Designing a minibinder for a pirin family protein

A lone tryptophan sits among several histidines at this site on a pirin family protein from Pseudomonadota. The binder is a helical protein of 75 residues.

Target sequence: MSEHPLHYRAVEMAEGAGAHVKRLFPVAGLHHVDPFVLLDEFFVGAGAGFPDHPHRGFEAITYLFAGGMHHRDNLGNDSVVSAGGAQVFTAGRGIVHSEAPHGQETAHGIQLWINMAQIHKDLPPAYQPVDADQLPVQELPFGRVRTVVGPGSPIHLHTAVNYHDVELEHEGEFHVAVPAHHTGLLYAVSGTPEVLEEVLTAGEALLLGGGSVLTVYAEQPCRFICLSGQPHGEPINQHGPFVD

Starting binder: SRAKVLRERLEFLREIKISKEQRIKQLGWLYSDFSKEPSLKEEFKEGIKEFPDITLEEVIKKAEEIEDRPYYVDH

Predicted starting complex, target first:
Amino acid sequence: MSEHPLHYRAVEMAEGAGAHVKRLFPVAGLHHVDPFVLLDEFFVGAGAGFPDHPHRGFEAITYLFAGGMHHRDNLGNDSVVSAGGAQVFTAGRGIVHSEAPHGQETAHGIQLWINMAQIHKDLPPAYQPVDADQLPVQELPFGRVRTVVGPGSPIHLHTAVNYHDVELEHEGEFHVAVPAHHTGLLYAVSGTPEVLEEVLTAGEALLLGGGSVLTVYAEQPCRFICLSGQPHGEPINQHGPFVD
Amino acid sequence: SRAKVLRERLEFLREIKISKEQRIKQLGWLYSDFSKEPSLKEEFKEGIKEFPDITLEEVIKKAEEIEDRPYYVDH
């Protein structure tokens, strides 16, 4: 019996004050992908955003494809990050922050929540802005890869994660190897990347088992993110912006 | 225990500086999830008394709105 990778499509919905997302999880058909507890592709136009709100129990990465994002929090941080950069926080025992687009361009990116192991959920909150030039970029013959989390990146989480932003051109290929103890995920942002005889379109994802080895192929320009993370194997108790 | 989690979250929500509207929203999330167990529902009702400008009715109304849109979490 051959096994097919699990194929999912993000659901479009409203978030915050006037923002829109394509949410892969949590949704009725896919609650969580341990250690990941939320994945949104967000679209936040000028005048929209996320007014002050609390988080607890996880770490988050806001990674931008376009536009800019302004973060303020109760720790005294006040920063803006633009395309190719990331805003990272450890919510830990609790943080209060706001996010709003910076400038007139729609902020377009990925919001990723990574659960913390129970033993780490009472750590002090922390925030780290990361500009695009701080993240490693590898040029490929027909593409490029930015390492958001992984070797050479200044982003260090309390959970083992690999996170790449991949752009391929015609004839481009990207090789994926999911560590044996990780769960893997591919999420298509644009174009039609092809993998395991599946063609993904924007908003579609494949879940990959630990130890998966495969190649993503591009007939036409495409962009996708490639994630893997080591499951905590603990119950995931999410209540809105809190994960206990 | 879930009771410990509820108490810690209520304490956190009493102490942080957020708008009344945001506080009602977060209490609504707590009510929606914890009220399904009768003992936790009663503990929530007692805890809400420590929020002098917020009524249980406001929180329940918000919880009903949240249950119509269960994945609205704020980034």

Nothing here comes from an experiment: every structure and every effect on binding is a model's prediction.

At the start, the binder's first two helices and their connecting loop lie against target P54, V96 and the stretch from H239 to D244. Its tail reaches the tryptophan, target W113, and ends with binder H75 beside target D40 and F42. Each step mutates the parent sequence, meaning the best design so far, and is compared with it. Mutations are carried forward only where an answer says so.

Q: Before I order K17H and V73K, do they hurt binding?

A: Yes, predicted binding suffers badly, and no reliable pose emerges. Binder K17, in the connecting loop, only grazes target V96. V73, in the tail, rests on target W113 and G240 while its backbone hydrogen-bonds to target E15. A long, charged lysine may suit that spot poorly, though either mutation could be responsible.

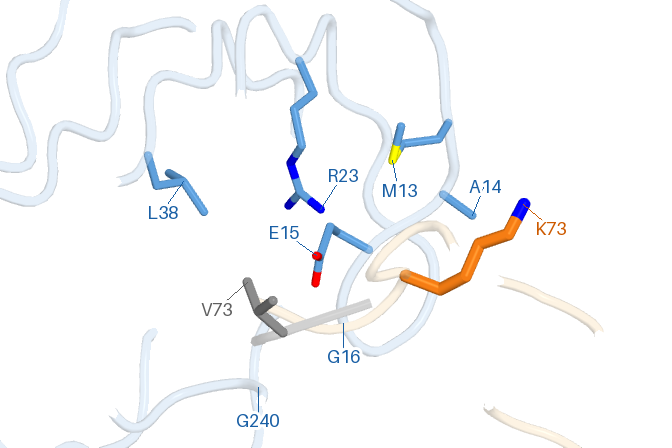
V73K overlaid on the parent's pose, with the old side chain gray, the new one orange, and target residues including E15, L38 and G240 blue. Throughout, dashed lines are the polar contacts of just the one model drawn; the text follows the consensus of the predictions, so the two can differ.

Q: W29F: good idea or bad idea?

A: Good idea; predicted affinity rises. The tryptophan in helix 2 lies against target H239 and G240. Phenylalanine keeps both and adds target P241, suggesting that the smaller ring fits this stretch more snugly. Binder Y71 also gains a hydrogen bond to target H31. W29F joins the parent sequence.

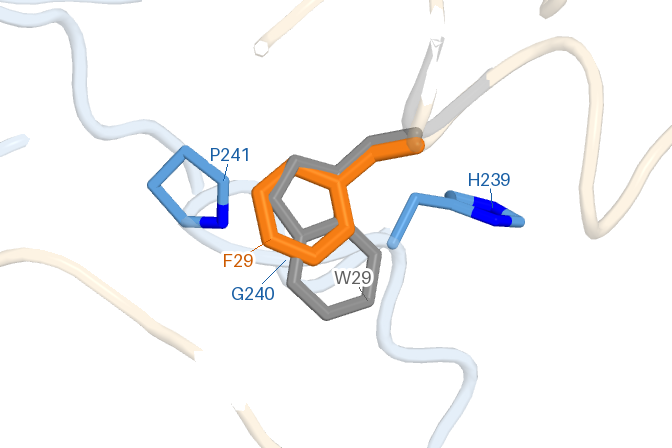
W29F beside target H239, G240 and P241.

Q: Does binding survive R9L and I48V intact?

A: Yes, and it is predicted to improve. R9, in helix 1, forms a salt bridge with target D244 but sits near the positive target R56. Leucine gives up the bridge and still touches target R56 and F242, while binder E8 now pairs with R56. Relief of charge repulsion is a plausible reason. Position 48, in helix 3, makes no lasting target contact either way, but its share is untested. Both are kept.

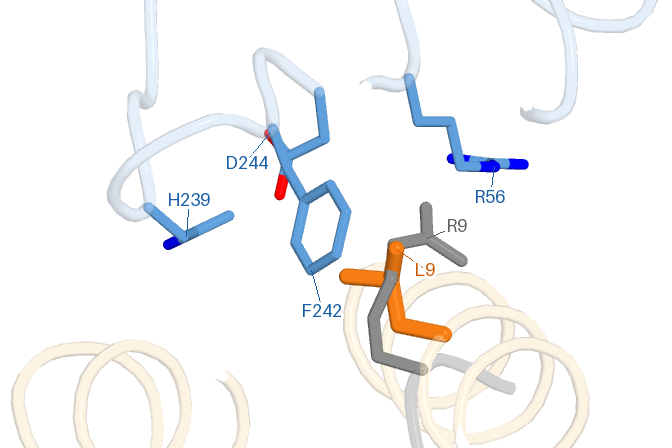
R9L with target R56, F242 and D244.

Q: Would F12M, L30H and H75Y hurt binding?

A: Yes, severely, according to the model. Methionine in helix 1 keeps the contacts with target P54, G94 and F242, and histidine in helix 2 adds target F242 to H239. The tail changes more. Tyrosine still hydrogen-bonds to target D40, but loses target F42 and the backbone hydrogen bonds to target H53, H55, H97 and Q111. The larger ring may unseat the tail, although it is not tested alone.

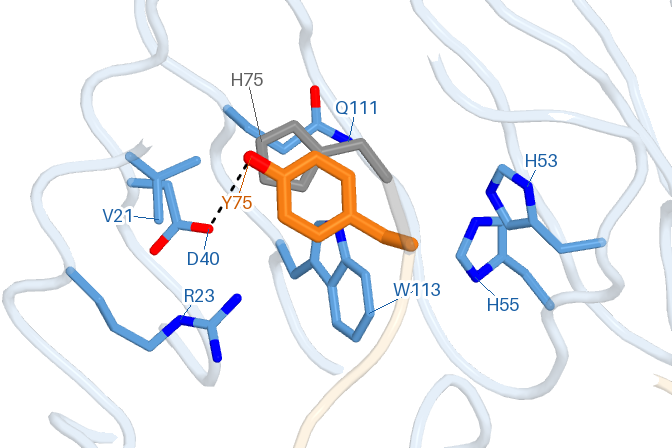
H75Y among target D40, H53, H55, Q111 and W113.

Q: Are F29L and F34Q a good idea?

A: No, computed binding drops sharply. In helix 2, F29 covers target H239 through P241, and F34 touches target H239. Neither replacement stays in contact, and binder L30 loses H239 too. Flat rings seem to hold this helix against the target.

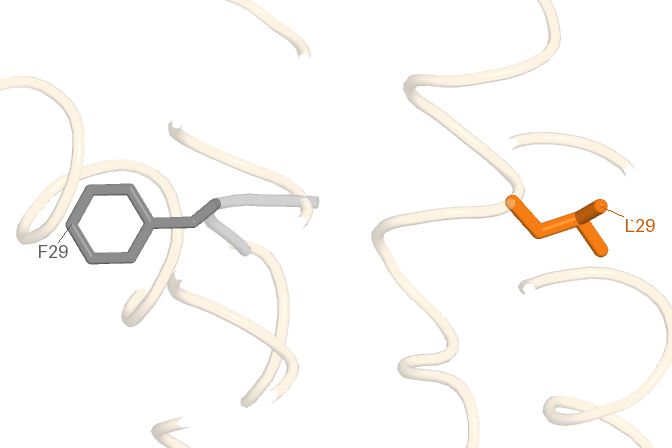
F29L with the old binder overlaid on the new pose, where no target residue is near enough to draw.

Q: Does binding come through L13F, D33S and Y72F intact?

A: No, it is predicted to weaken greatly. Phenylalanine at 13, in helix 1, keeps target F242 and adds P54. Serine in helix 2 preserves the hydrogen bond to target H239. In the tail, F72 keeps target A14 but loses E15. These modest changes do not explain so large a drop.

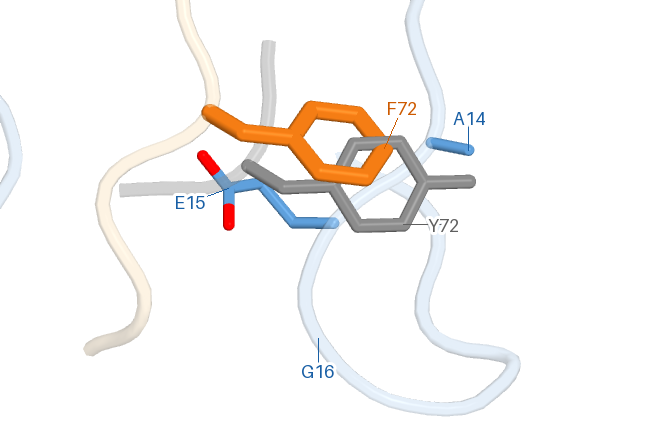
Y72F next to target A14, E15 and G16.

Q: If I order R2D, V5A and I18M, does binding suffer?

A: Yes, heavily, in the prediction. In helix 1, position 2 loses a marginal touch on target H239, and alanine scarcely reaches target D244, where valine rests. In the connecting loop, methionine trades target V96 for P54, and binder I16 loses P54. Looser packing may be the cost, with no single culprit established.

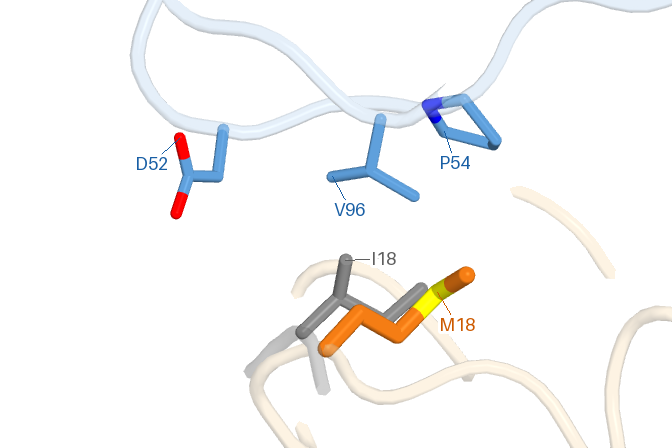
I18M near target D52, P54 and V96.

Q: What about L9N with L13F, good or bad?

A: Bad; predicted binding collapses, leaving no trustworthy pose. Both helix 1 leucines lie on target F242, and L9 also touches target R56. A short, polar asparagine probably covers that ring poorly, but L13F has now appeared in two much weaker designs and may contribute.

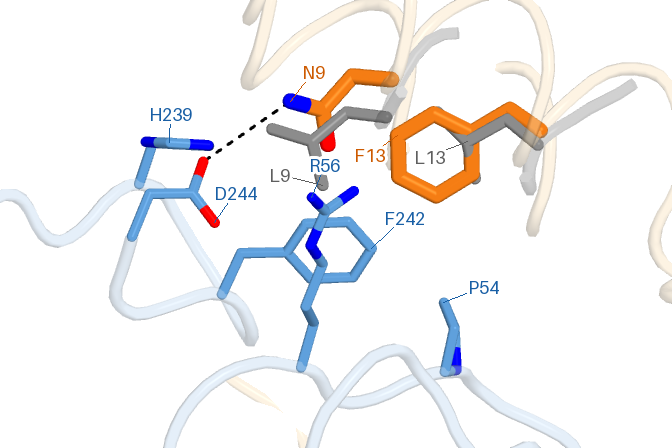
L9N and L13F with target P54, R56 and F242.

Q: Does binding survive L9I, Q26N and Y71G?

A: Yes, with a large predicted improvement. Isoleucine retains target R56 and F242, and the shorter amide in helix 2 retains target P54, P241 and F242. Y71 only brushes target E15 and R23, whereas glycine makes a backbone hydrogen bond to R23, perhaps because it lets the tail bend more freely. Binder F12 also gains target R56. The credit cannot be divided, and all three enter the parent sequence.

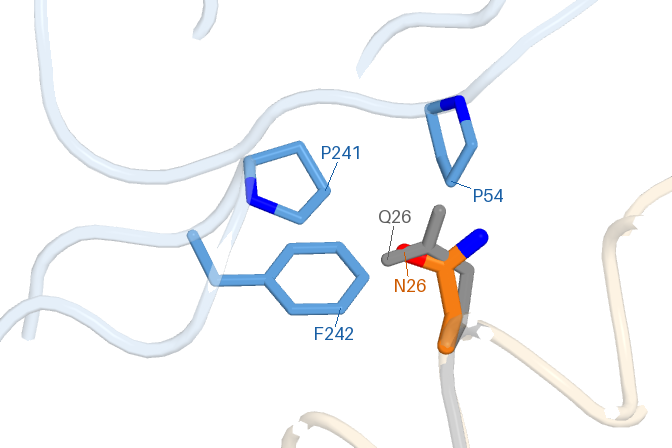
Q26N against target P54, P241 and F242.

Q: Before F34L goes on the order sheet, does it hurt?

A: Yes, predicted binding suffers greatly. Phenylalanine touches target H239, while leucine has no lasting contact, and binder F12 loses target R56. Since glutamine also loses H239, the ring's shape and reach seem to matter more than hydrophobicity alone.

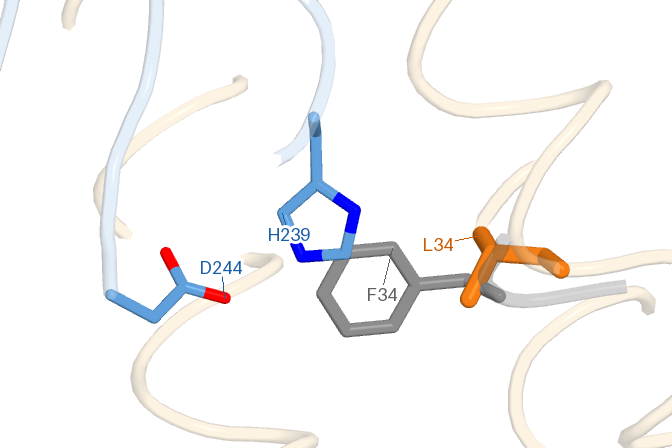
F34L with target H239 and D244.

Q: E8Q, L13Y and Q22F: good idea or bad?

A: Bad; computed affinity falls steeply and the binder shifts. Glutamine in helix 1 loses the salt bridge to target R56 and meets target H239 and F242. Tyrosine leaves F242 for target P54 and V96. Phenylalanine in helix 2 leaves target H53 for D52, N74 and V96. The new contacts apparently cannot replace the old arrangement.

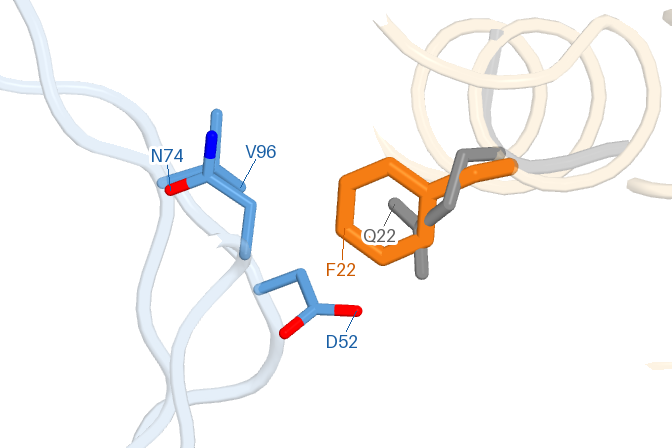
Q22F near target D52, N74 and V96, with the old binder overlaid on the new pose.

Q: Is binding intact after N26K and Y72L?

A: No, it is predicted to be far weaker, without a dependable pose. N26 sits against target P54, P241 and F242, a nonpolar patch that may not tolerate lysine's charge. Leucine removes the tail's ring from target A14 and E15. Either could matter.

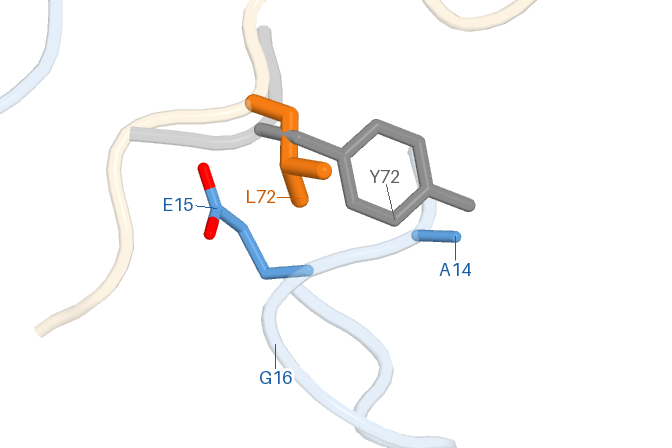
Y72L beside target A14, E15 and G16.

Q: Would ordering I18L cost me any binding?

A: Yes, the model expects a decline. Isoleucine touches target V96; leucine keeps it and adds target H53 and P54. However, binder I16 loses P54, as it does in the methionine variant, and binder F12 trades target R56 for I95. The replacement may displace its neighbors, so extra contacts need not help.

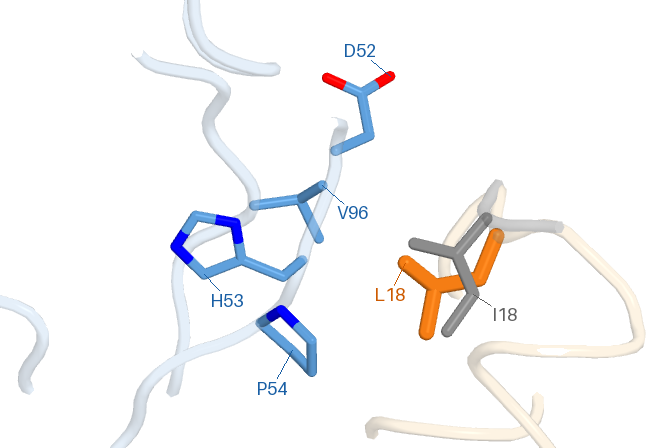
I18L with target H53, P54 and V96.

Q: Is D33E with F34L a good move?

A: No, predicted binding drops a long way. The longer glutamate still touches target H239 but loses aspartate's hydrogen bond, and leucine again loses contact. F34L is very costly by itself, so the effect of D33E remains unclear.

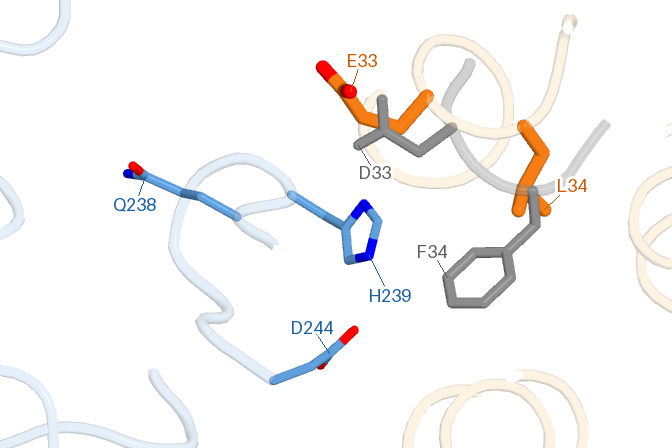
D33E and F34L near target Q238, H239 and D244.

Q: Does binding survive V5R, Q22R and H75T intact?

A: No, it weakens in the model. R5 gains a salt bridge to target D122 and hydrogen bonds to target Q118, but approaches the positive target R56. R22 trades target H53 for a hydrogen bond to the backbone of target D52. Threonine gives up target D40, F42 and F50, settling by target L38 and W113. Leaving the histidine's pocket may outweigh the new bonds.

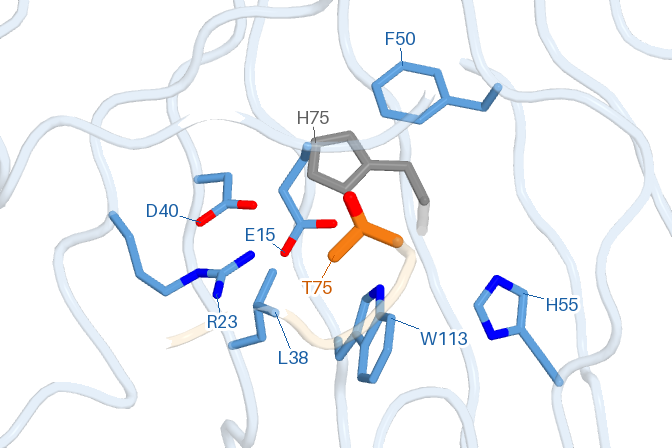
H75T among target L38, D40, F50 and W113.

Q: Before I order F12I, does it hurt binding?

A: Yes, the predicted loss is large. Phenylalanine spans target P54, R56, G94 and F242. Isoleucine holds none of them, and binder I9 loses R56. Methionine does reach most of this patch, so the short, branched side chain probably lacks the length.

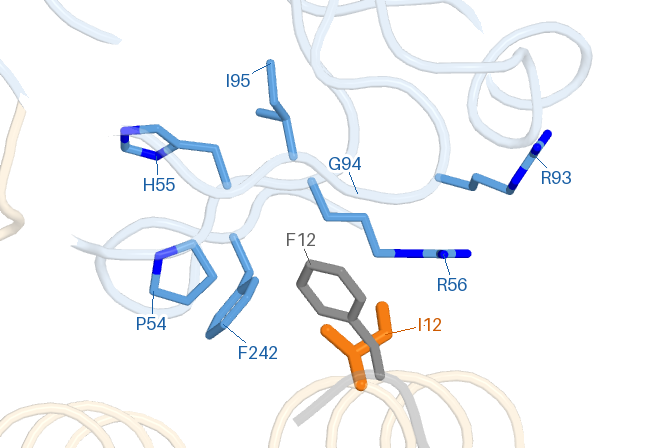
F12I with target P54, R56, G94 and F242.

Q: F12T, L13R and K17L: good idea or bad idea?

A: Bad; predicted binding plunges, and the model finds no convincing pose. Threonine removes the ring spanning target P54 and F242, arginine brings charge to leucine's place by F242, and K17 only skims target V96. Shortening position 12 is a likely cause, given F12I, but is not isolated here.

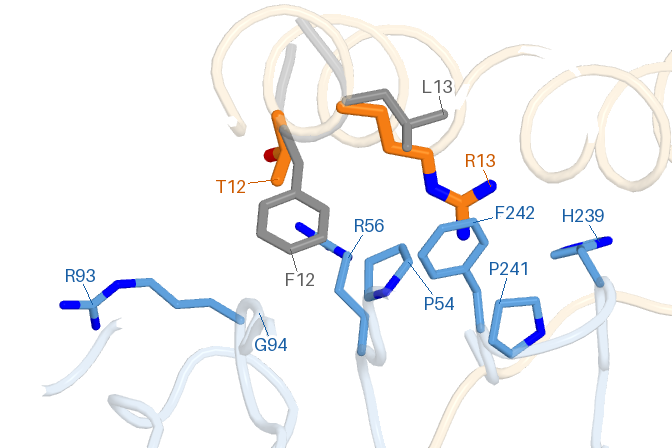
F12T and L13R overlaid on the parent's pose, near target P54, R56 and F242.

The best design overall carries R9I, Q26N, W29F, I48V and Y71G. It is predicted to bind far better than the start, with a confidently modelled interface.

Final binder: SRAKVLREILEFLREIKISKEQRIKNLGFLYSDFSKEPSLKEEFKEGVKEFPDITLEEVIKKAEEIEDRPGYVDH

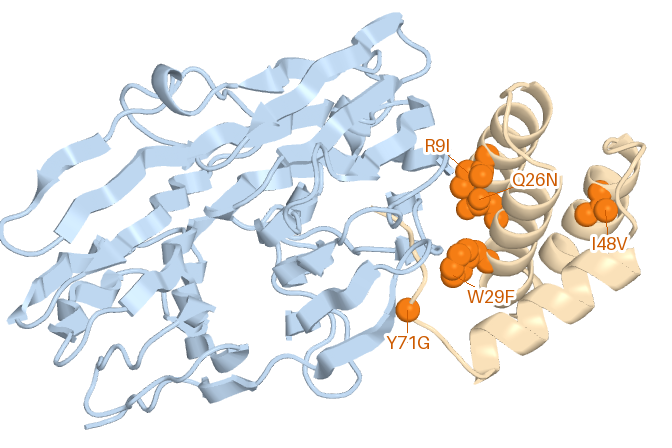
The final complex, with the target pale blue, the binder pale orange and the side chains changed from the start as orange spheres.

For this target, the predictions favor phenylalanine at binder position 12, across target P54, R56, G94 and F242, and at 29 and 34, against target H239. They prefer isoleucine at 18, by target V96. Single mutations support each of these choices.

Combined mutations give less certain guidance. They favor aliphatic residues at binder positions 9 and 13 over target F242, glutamate at 8 facing target R56, and a small amide at 26. In the tail, they favor glycine at 71, tyrosine at 72, valine at 73 by target W113, and histidine at 75 hydrogen-bonded to target D40.

The predictions argue against trading the binder's contact rings for branched aliphatic side chains and, more tentatively, against positive charge near target R56, lysine at binder positions 26 or 73, and new contacts that displace established ones.